User: The target is an EthD family reductase from Nitriliruptoria, possibly a single domain of it: MKGRAEPPKNGASVAKLVVLYTKPEDIEGFDEYYRQTHMPLARRIAGARWSLTRITGTPRGGEAPYFLMAQASFDSDEVMQSALMSPEMRETGKDAAQMVQRFGNQATMLLGSDLQ

The starting binder is this nanobody: QVQLQESGGGTVQPGGSLKLSCSAAPQLTAFIFNMGWFRQAPGQEREFVAGISAFDGSTYYADSVKGRFTISRDNAMNAVYLQMNSVKAEDTAVYYCAASFFGGNPDDEEAYDYWGQGTQVTVSS

Predicted complex (target, then binder):
């Protein structure tokens, strides 16, 4: 079940939470955990619309600095700020920290808004 | 697994000063929202001392330490500090560093998810 976020009002920009994960040592274990445990928690965050992207490389070749991009979109910055303070976000953040510690990778969290 | 590491504990005379430090494991940096200090004297419940929000830098203090203790944070070192001035015998306790992920009030013990091992502070003549 998706969150309860309202559609953006006229003039409001979609807000984004972007989480970039570096490559874990155990890819198969990380992917299973992420799908089976982590994302079910993340989907409980009210107002979040999730998009997941496997980072597959760079146009010039060589190894990309990231492995997975998880993106939550919110109808406005106000909605995103409320979500960041929610128990569901806290639970998801705790799980993400435990996950990266278990699998030996790192996460970077970024806030943003869509450009018009 | 060691998540938070305290240092700086020791013996200090009444009226003296001491600085406690705490650092978080580097992989936790992206997730930590609040950091704080709690203390527990023998036979007492653990109590809040000071907290700081990473979001806006707001600081919070127990009434018993206001004006004497200062909490600060070093974002580059992923560390939090407690400057203890004008210490009293009643400040003798084990001091615990704590950190929380998103949400929760900085002064609420239940809002903290990770705890250090503790460092002893003894105020004696």

How does it sit on the target?

Advisor: The prediction gives it no reliable placement, so there are no starting contacts to describe. All structures here are computed, and every statement about binding comes from a predicted interface, not a measurement. Residues are numbered sequentially along each chain, not by an antibody scheme.

User: With the start as the baseline, what does A111D in CDR3 do in the first round?

Advisor: It is predicted to bind about as well, so the baseline stays. A111 has no dependable contacts to compare, while the new aspartate makes a backbone hydrogen bond to target R90. That contact brings no evident advantage in this design.

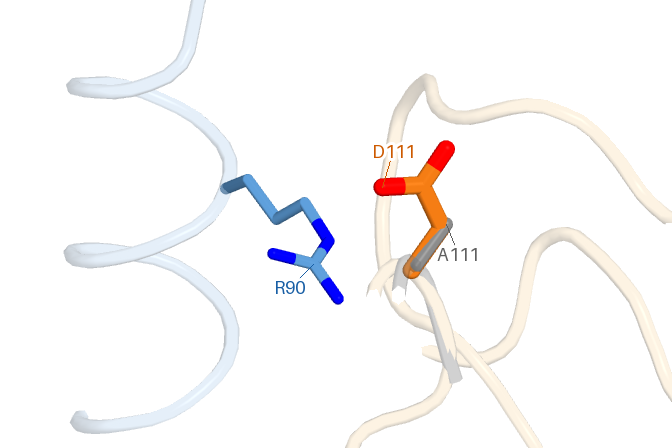
A111D beside target R90, with the old side chain in gray, the new one in orange and the target in blue. The close-ups each come from a single predicted structure, whose polar contacts are dashed; a bond that most other predictions lack is treated as absent in the text.

User: What about F31Y/F33Y/D113Y, in CDR1 and CDR3?

Advisor: This variant is a poorer predicted binder and is dropped. The mutations add hydroxyls to two CDR1 rings and replace a CDR3 acid with an aromatic residue. Neither version docks convincingly, so contacts cannot explain the decline.

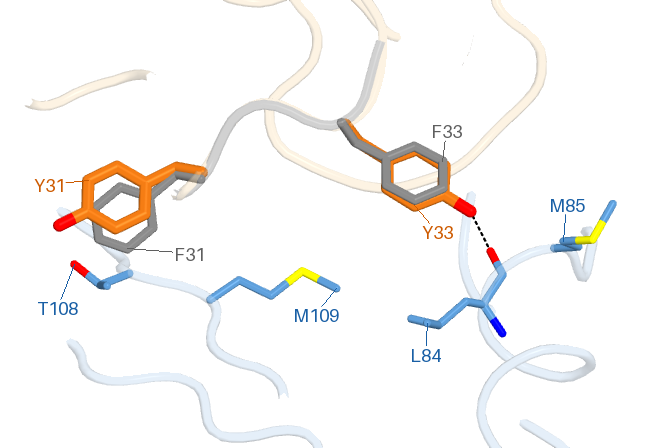
F31Y/F33Y with target L84, M85, T108 and M109, the old binder laid onto the new pose.

User: And A30E/F101Y/A111Y, in the same two loops?

Advisor: Predicted binding is essentially unchanged, and the start remains the baseline. An added charge in CDR1 and two tyrosines in CDR3 leave the nanobody's position as uncertain as before.

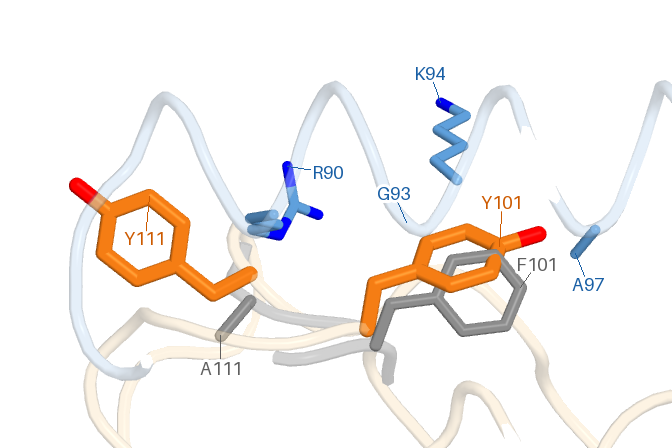
F101Y/A111Y with target R90, G93, K94 and A97.

User: How does F102W in CDR3 fare?

Advisor: It is predicted to bind much like the baseline and is not kept. Tryptophan offers a larger aromatic surface than phenylalanine, but no defined interface emerges.

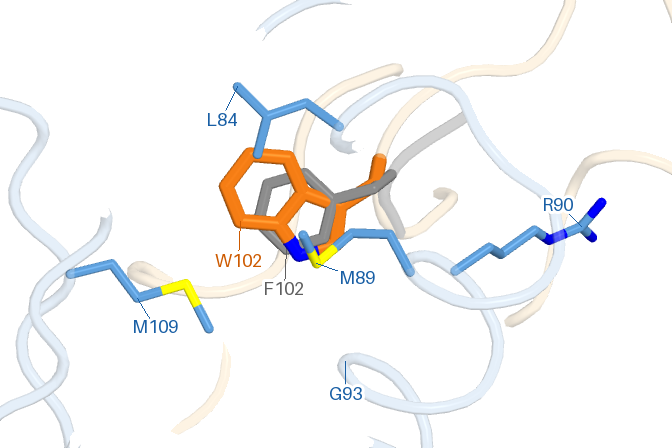
F102W with target L84, M89, R90, G93 and M109.

User: What about G103Y, one residue along?

Advisor: It is predicted to bind far better and becomes the baseline. The nanobody now takes a defined position, with Y103 resting against target M85. An aromatic ring suits methionine's flexible, nonpolar side chain, and replacing glycine may also restrain the loop. Either effect could contribute.

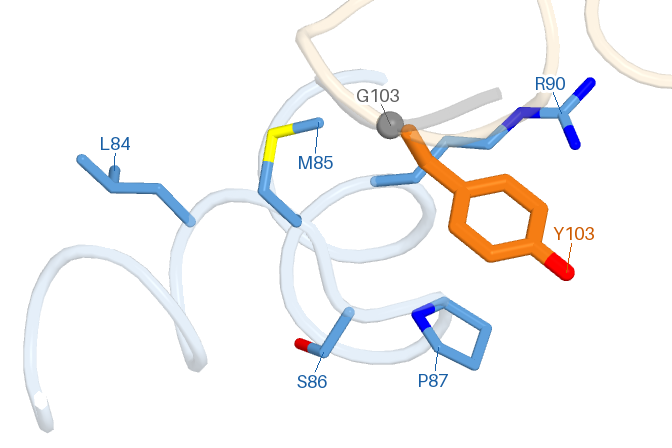
G103Y with target L84, M85, S86, P87 and R90.

User: With Y103 in place, what does F102V do?

Advisor: It makes a poorer predicted binder, so F102 stays. The phenylalanine lies against target M85, and valine touches both M85 and R90, but binder F31 loses its contact with target G93. The shorter, branched side chain may shift how the loops settle, with the cost appearing elsewhere.

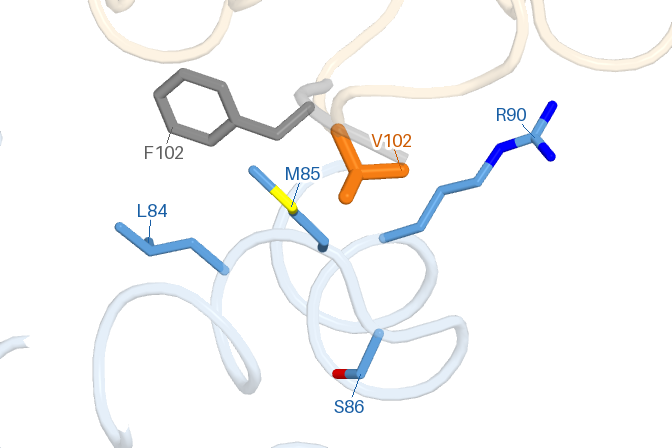
F102V with target L84, M85, S86 and R90.

User: What happens with F55I/F101L/D113G, spanning CDR2 and CDR3?

Advisor: The variant is predicted to bind far worse and is discarded. In the baseline, F55 only grazes target Q81 and L84, whereas F101 nestles against target M89, R90, G93 and M109. Binder D113 forms a salt bridge with target R90 and leans on K94. After the mutations, no reliable pose remains. Losing the F101 ring or the D113 charge is a plausible cause, but this round cannot separate the three changes.

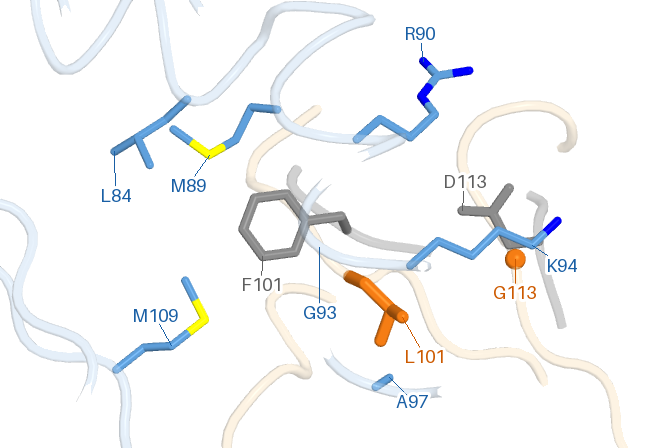
F101L/D113G with target L84, M89, R90, G93, K94, A97 and M109.

User: And F102G/Y112F/Y114N, all in CDR3?

Advisor: This is a much poorer predicted binder, and the baseline holds. Glycine gives up the F102 contact with target M85 and merely brushes R90. Binder residue 112 skims R90 with either ring, while N114 loses the tyrosine's faint contact with target K94 and A97.

The interface also rearranges. Binder F101 moves from target M89 and R90 to K94 and A97, binder F33 meets target L84, and binder Q27 loses its hydrogen bond to the backbone of target V100. A looser CDR3 might be responsible, though no single mutation can be blamed.

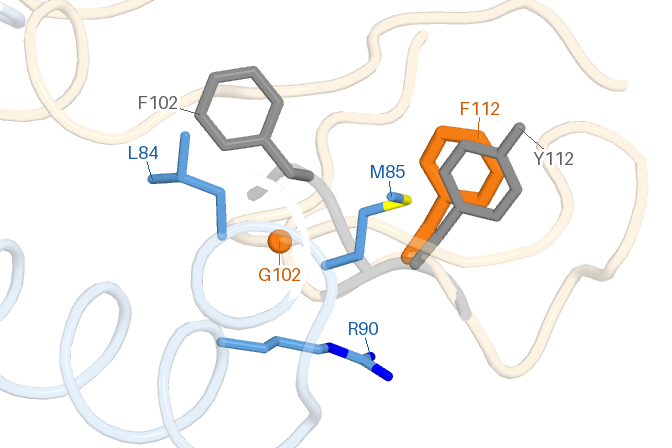
F102G/Y112F with target L84, M85 and R90.

User: What does Y114L do by itself?

Advisor: It is predicted to bind better, so the baseline now carries G103Y/Y114L. The tyrosine only grazes target K94 and A97, and leucine makes no lasting contact at all. Elsewhere, binder L28 gains target A97 and Q101, and binder F33 gains target L84. Meanwhile, binder F31 leaves target G93, and binder F101 leaves target M89 and R90. The benefit seems indirect, perhaps because CDR1 can settle differently against the target's helices.

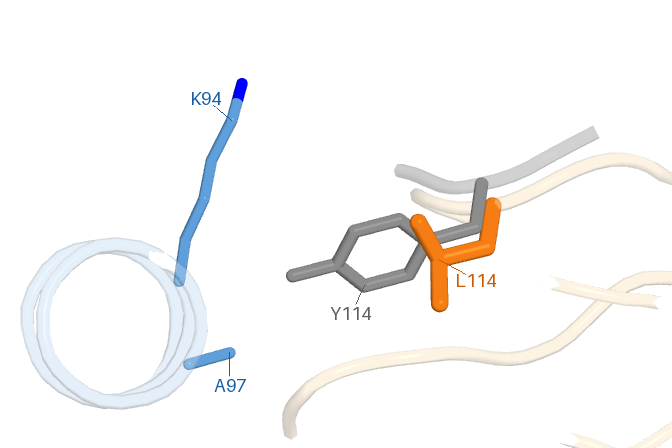
Y114L with target K94 and A97.

User: How does F102L do on that baseline?

Advisor: It is predicted to bind far worse and is set aside. Leucine touches target M85 and R90, just as phenylalanine does here, but the hydrogen bond between the backbones of binder Y103 and target L84 disappears. In this setting, the ring may help hold its neighbour in position.

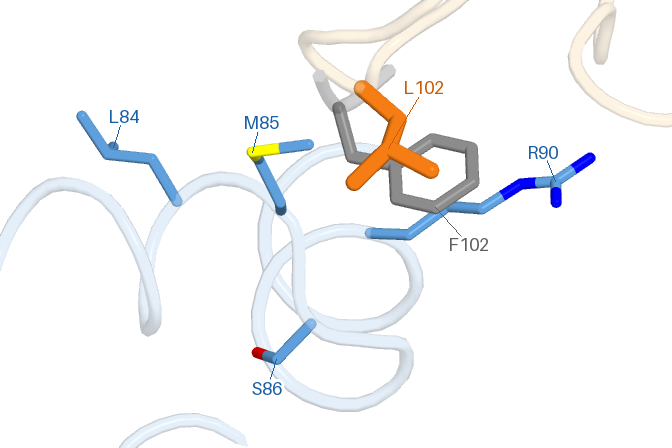
F102L with target L84, M85, S86 and R90.

User: What about F101E?

Advisor: The result is a far poorer predicted binder, so F101 is retained. Its ring lies along a target helix at G93, K94 and A97, and with glutamate the nanobody has no dependable placement. Glycine and alanine leave a shallow surface that a flat ring can cover. A carboxylate probably suits it badly, even with a lysine nearby.

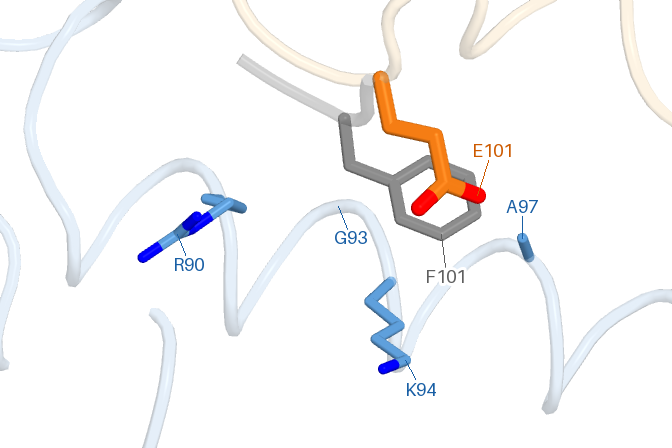
F101E with target R90, G93, K94 and A97.

User: And F31K, over in CDR1?

Advisor: This too is predicted to bind far worse and is not kept. F31 occupies a nonpolar patch formed by target A96, A97 and V100 on the helix and A107 and M109 on a strand. With lysine, the pose becomes uncertain. The likely cost is losing the ring and bringing a charge into a site with no partner for it.

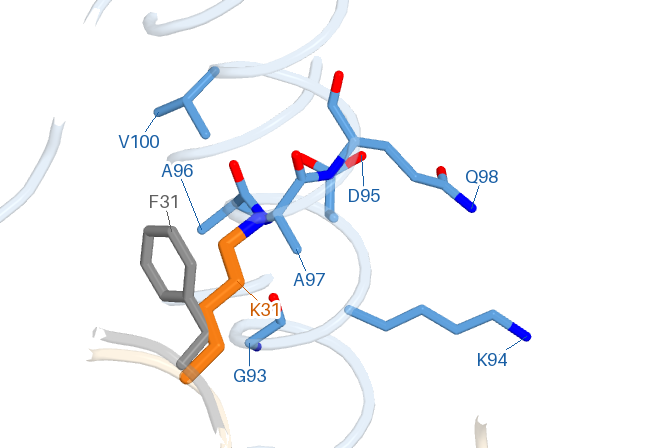
F31K with target G93, K94, D95, A96, A97, Q98 and V100, the variant laid onto the earlier design's pose.

User: What does F101Y do?

Advisor: It gives a much poorer predicted binder, leaving the baseline as it is. Tyrosine still meets target K94 and A97 but no longer G93. Target L84 also loses its contact with binder F33 and its backbone hydrogen bond with binder Y103. Together with F101E, this suggests that the docked site accommodates polar groups poorly. The earlier combination containing F101Y shows no such penalty, but its baseline has no defined interface to disturb.

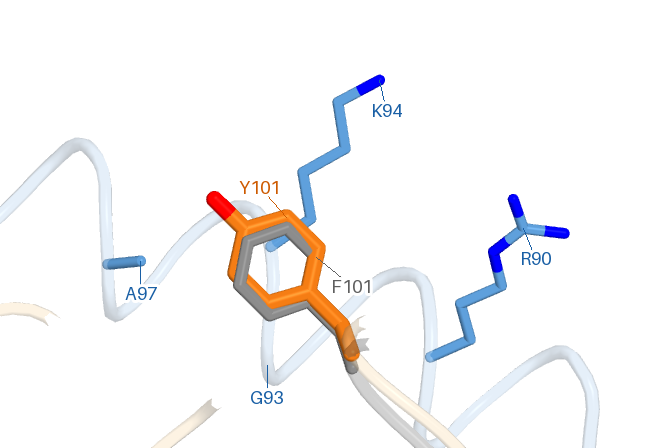
F101Y with target R90, G93, K94 and A97.

User: What about F102L/D108S/A111D in CDR3?

Advisor: The combination is predicted to bind better, and all three mutations join the baseline. Where A111 only brushes target R90, D111 forms a salt bridge and a backbone hydrogen bond with it. L102 keeps target R90 but loses M85, and binder residue 108 has no stable contact in either form. Binder F31 trades target V100 for G93, while target L84 loses the F33 contact and the Y103 backbone bond.

Pairing an acid with the arginine is a plausible source of the gain, but this round does not isolate it. A111D alone makes no clear difference to the start, and F102L alone is predicted to bind far worse, so their effects appear to depend on the surrounding sequence.

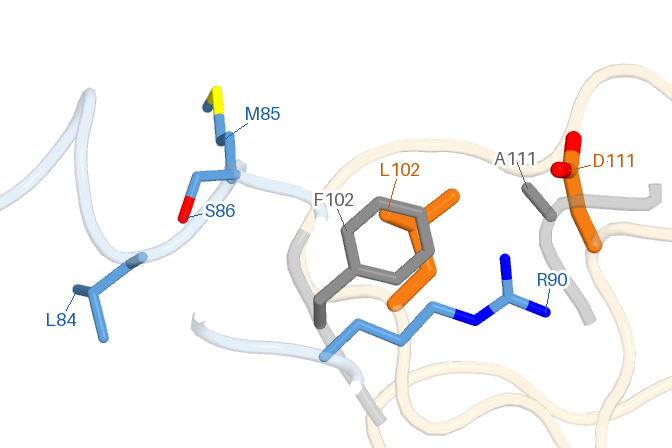
F102L/A111D with target L84, M85, S86 and R90.

User: And N105G, also in CDR3?

Advisor: Predicted binding stays about level, and the baseline keeps its asparagine. Neither residue makes sustained contact with the target, which fits the lack of an effect.

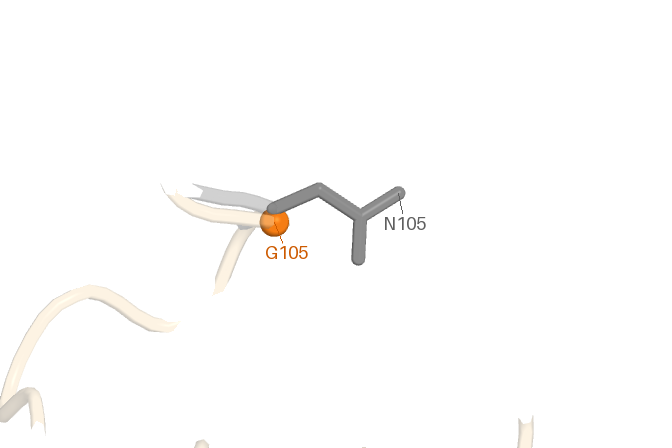
N105G, with no target residue close enough to be drawn.

User: Which design comes out best overall?

Advisor: The one carrying F102L/G103Y/D108S/A111D/Y114L, which is predicted to bind far better than the start: QVQLQESGGGTVQPGGSLKLSCSAAPQLTAFIFNMGWFRQAPGQEREFVAGISAFDGSTYYADSVKGRFTISRDNAMNAVYLQMNSVKAEDTAVYYCAASFLYGNPDSEEDYDLWGQGTQVTVSS

Its interface is modelled with confidence. CDR3 covers the target from L84 to A97, while CDR1 and the nanobody's N-terminus cover the helix end around Q101, with CDR1 extending to the adjoining loop and strand.

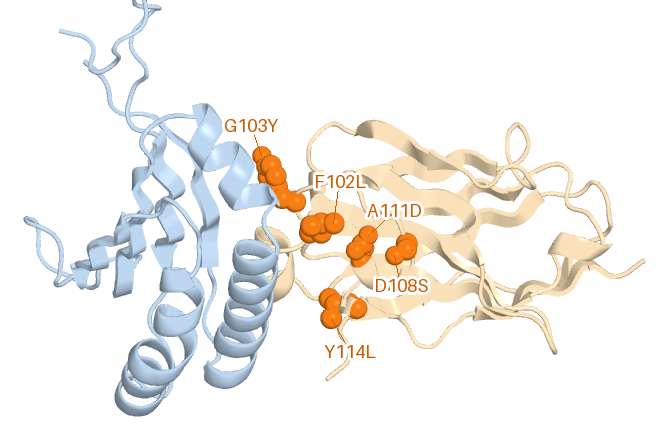
The whole final complex, with the target in pale blue, the binder in pale orange and side chains that differ from the start as orange spheres.

User: So what does this target want from a binder?

Advisor: The predictions favor nonpolar rings along its helix: binder F31 between target A96 and A97 and the strand residues A107 and M109, and binder F101 against target K94 and A97. They also favor tyrosine at binder position 103, against target L84 and M85, the clearest gain from a single mutation.

Around target R90, the favored arrangement is acidic. Binder D111 and D113 form salt bridges, E110 adds a backbone hydrogen bond, and L102 lies alongside. At the other end, binder Q27 hydrogen-bonds to the backbone of target V100 and N105, while binder Q1, Q3 and L28 gather around target Q101. Leucine is preferred to tyrosine at binder position 114, apparently indirectly.

On the binder, the predictions argue against lysine at 31, polar replacements at 101 and glycine at 103. Removing D113 looks risky, although it is only changed in combinations. Shrinking F102 alone is also disfavored: leucine there belongs to a better predicted binder only alongside D108S/A111D.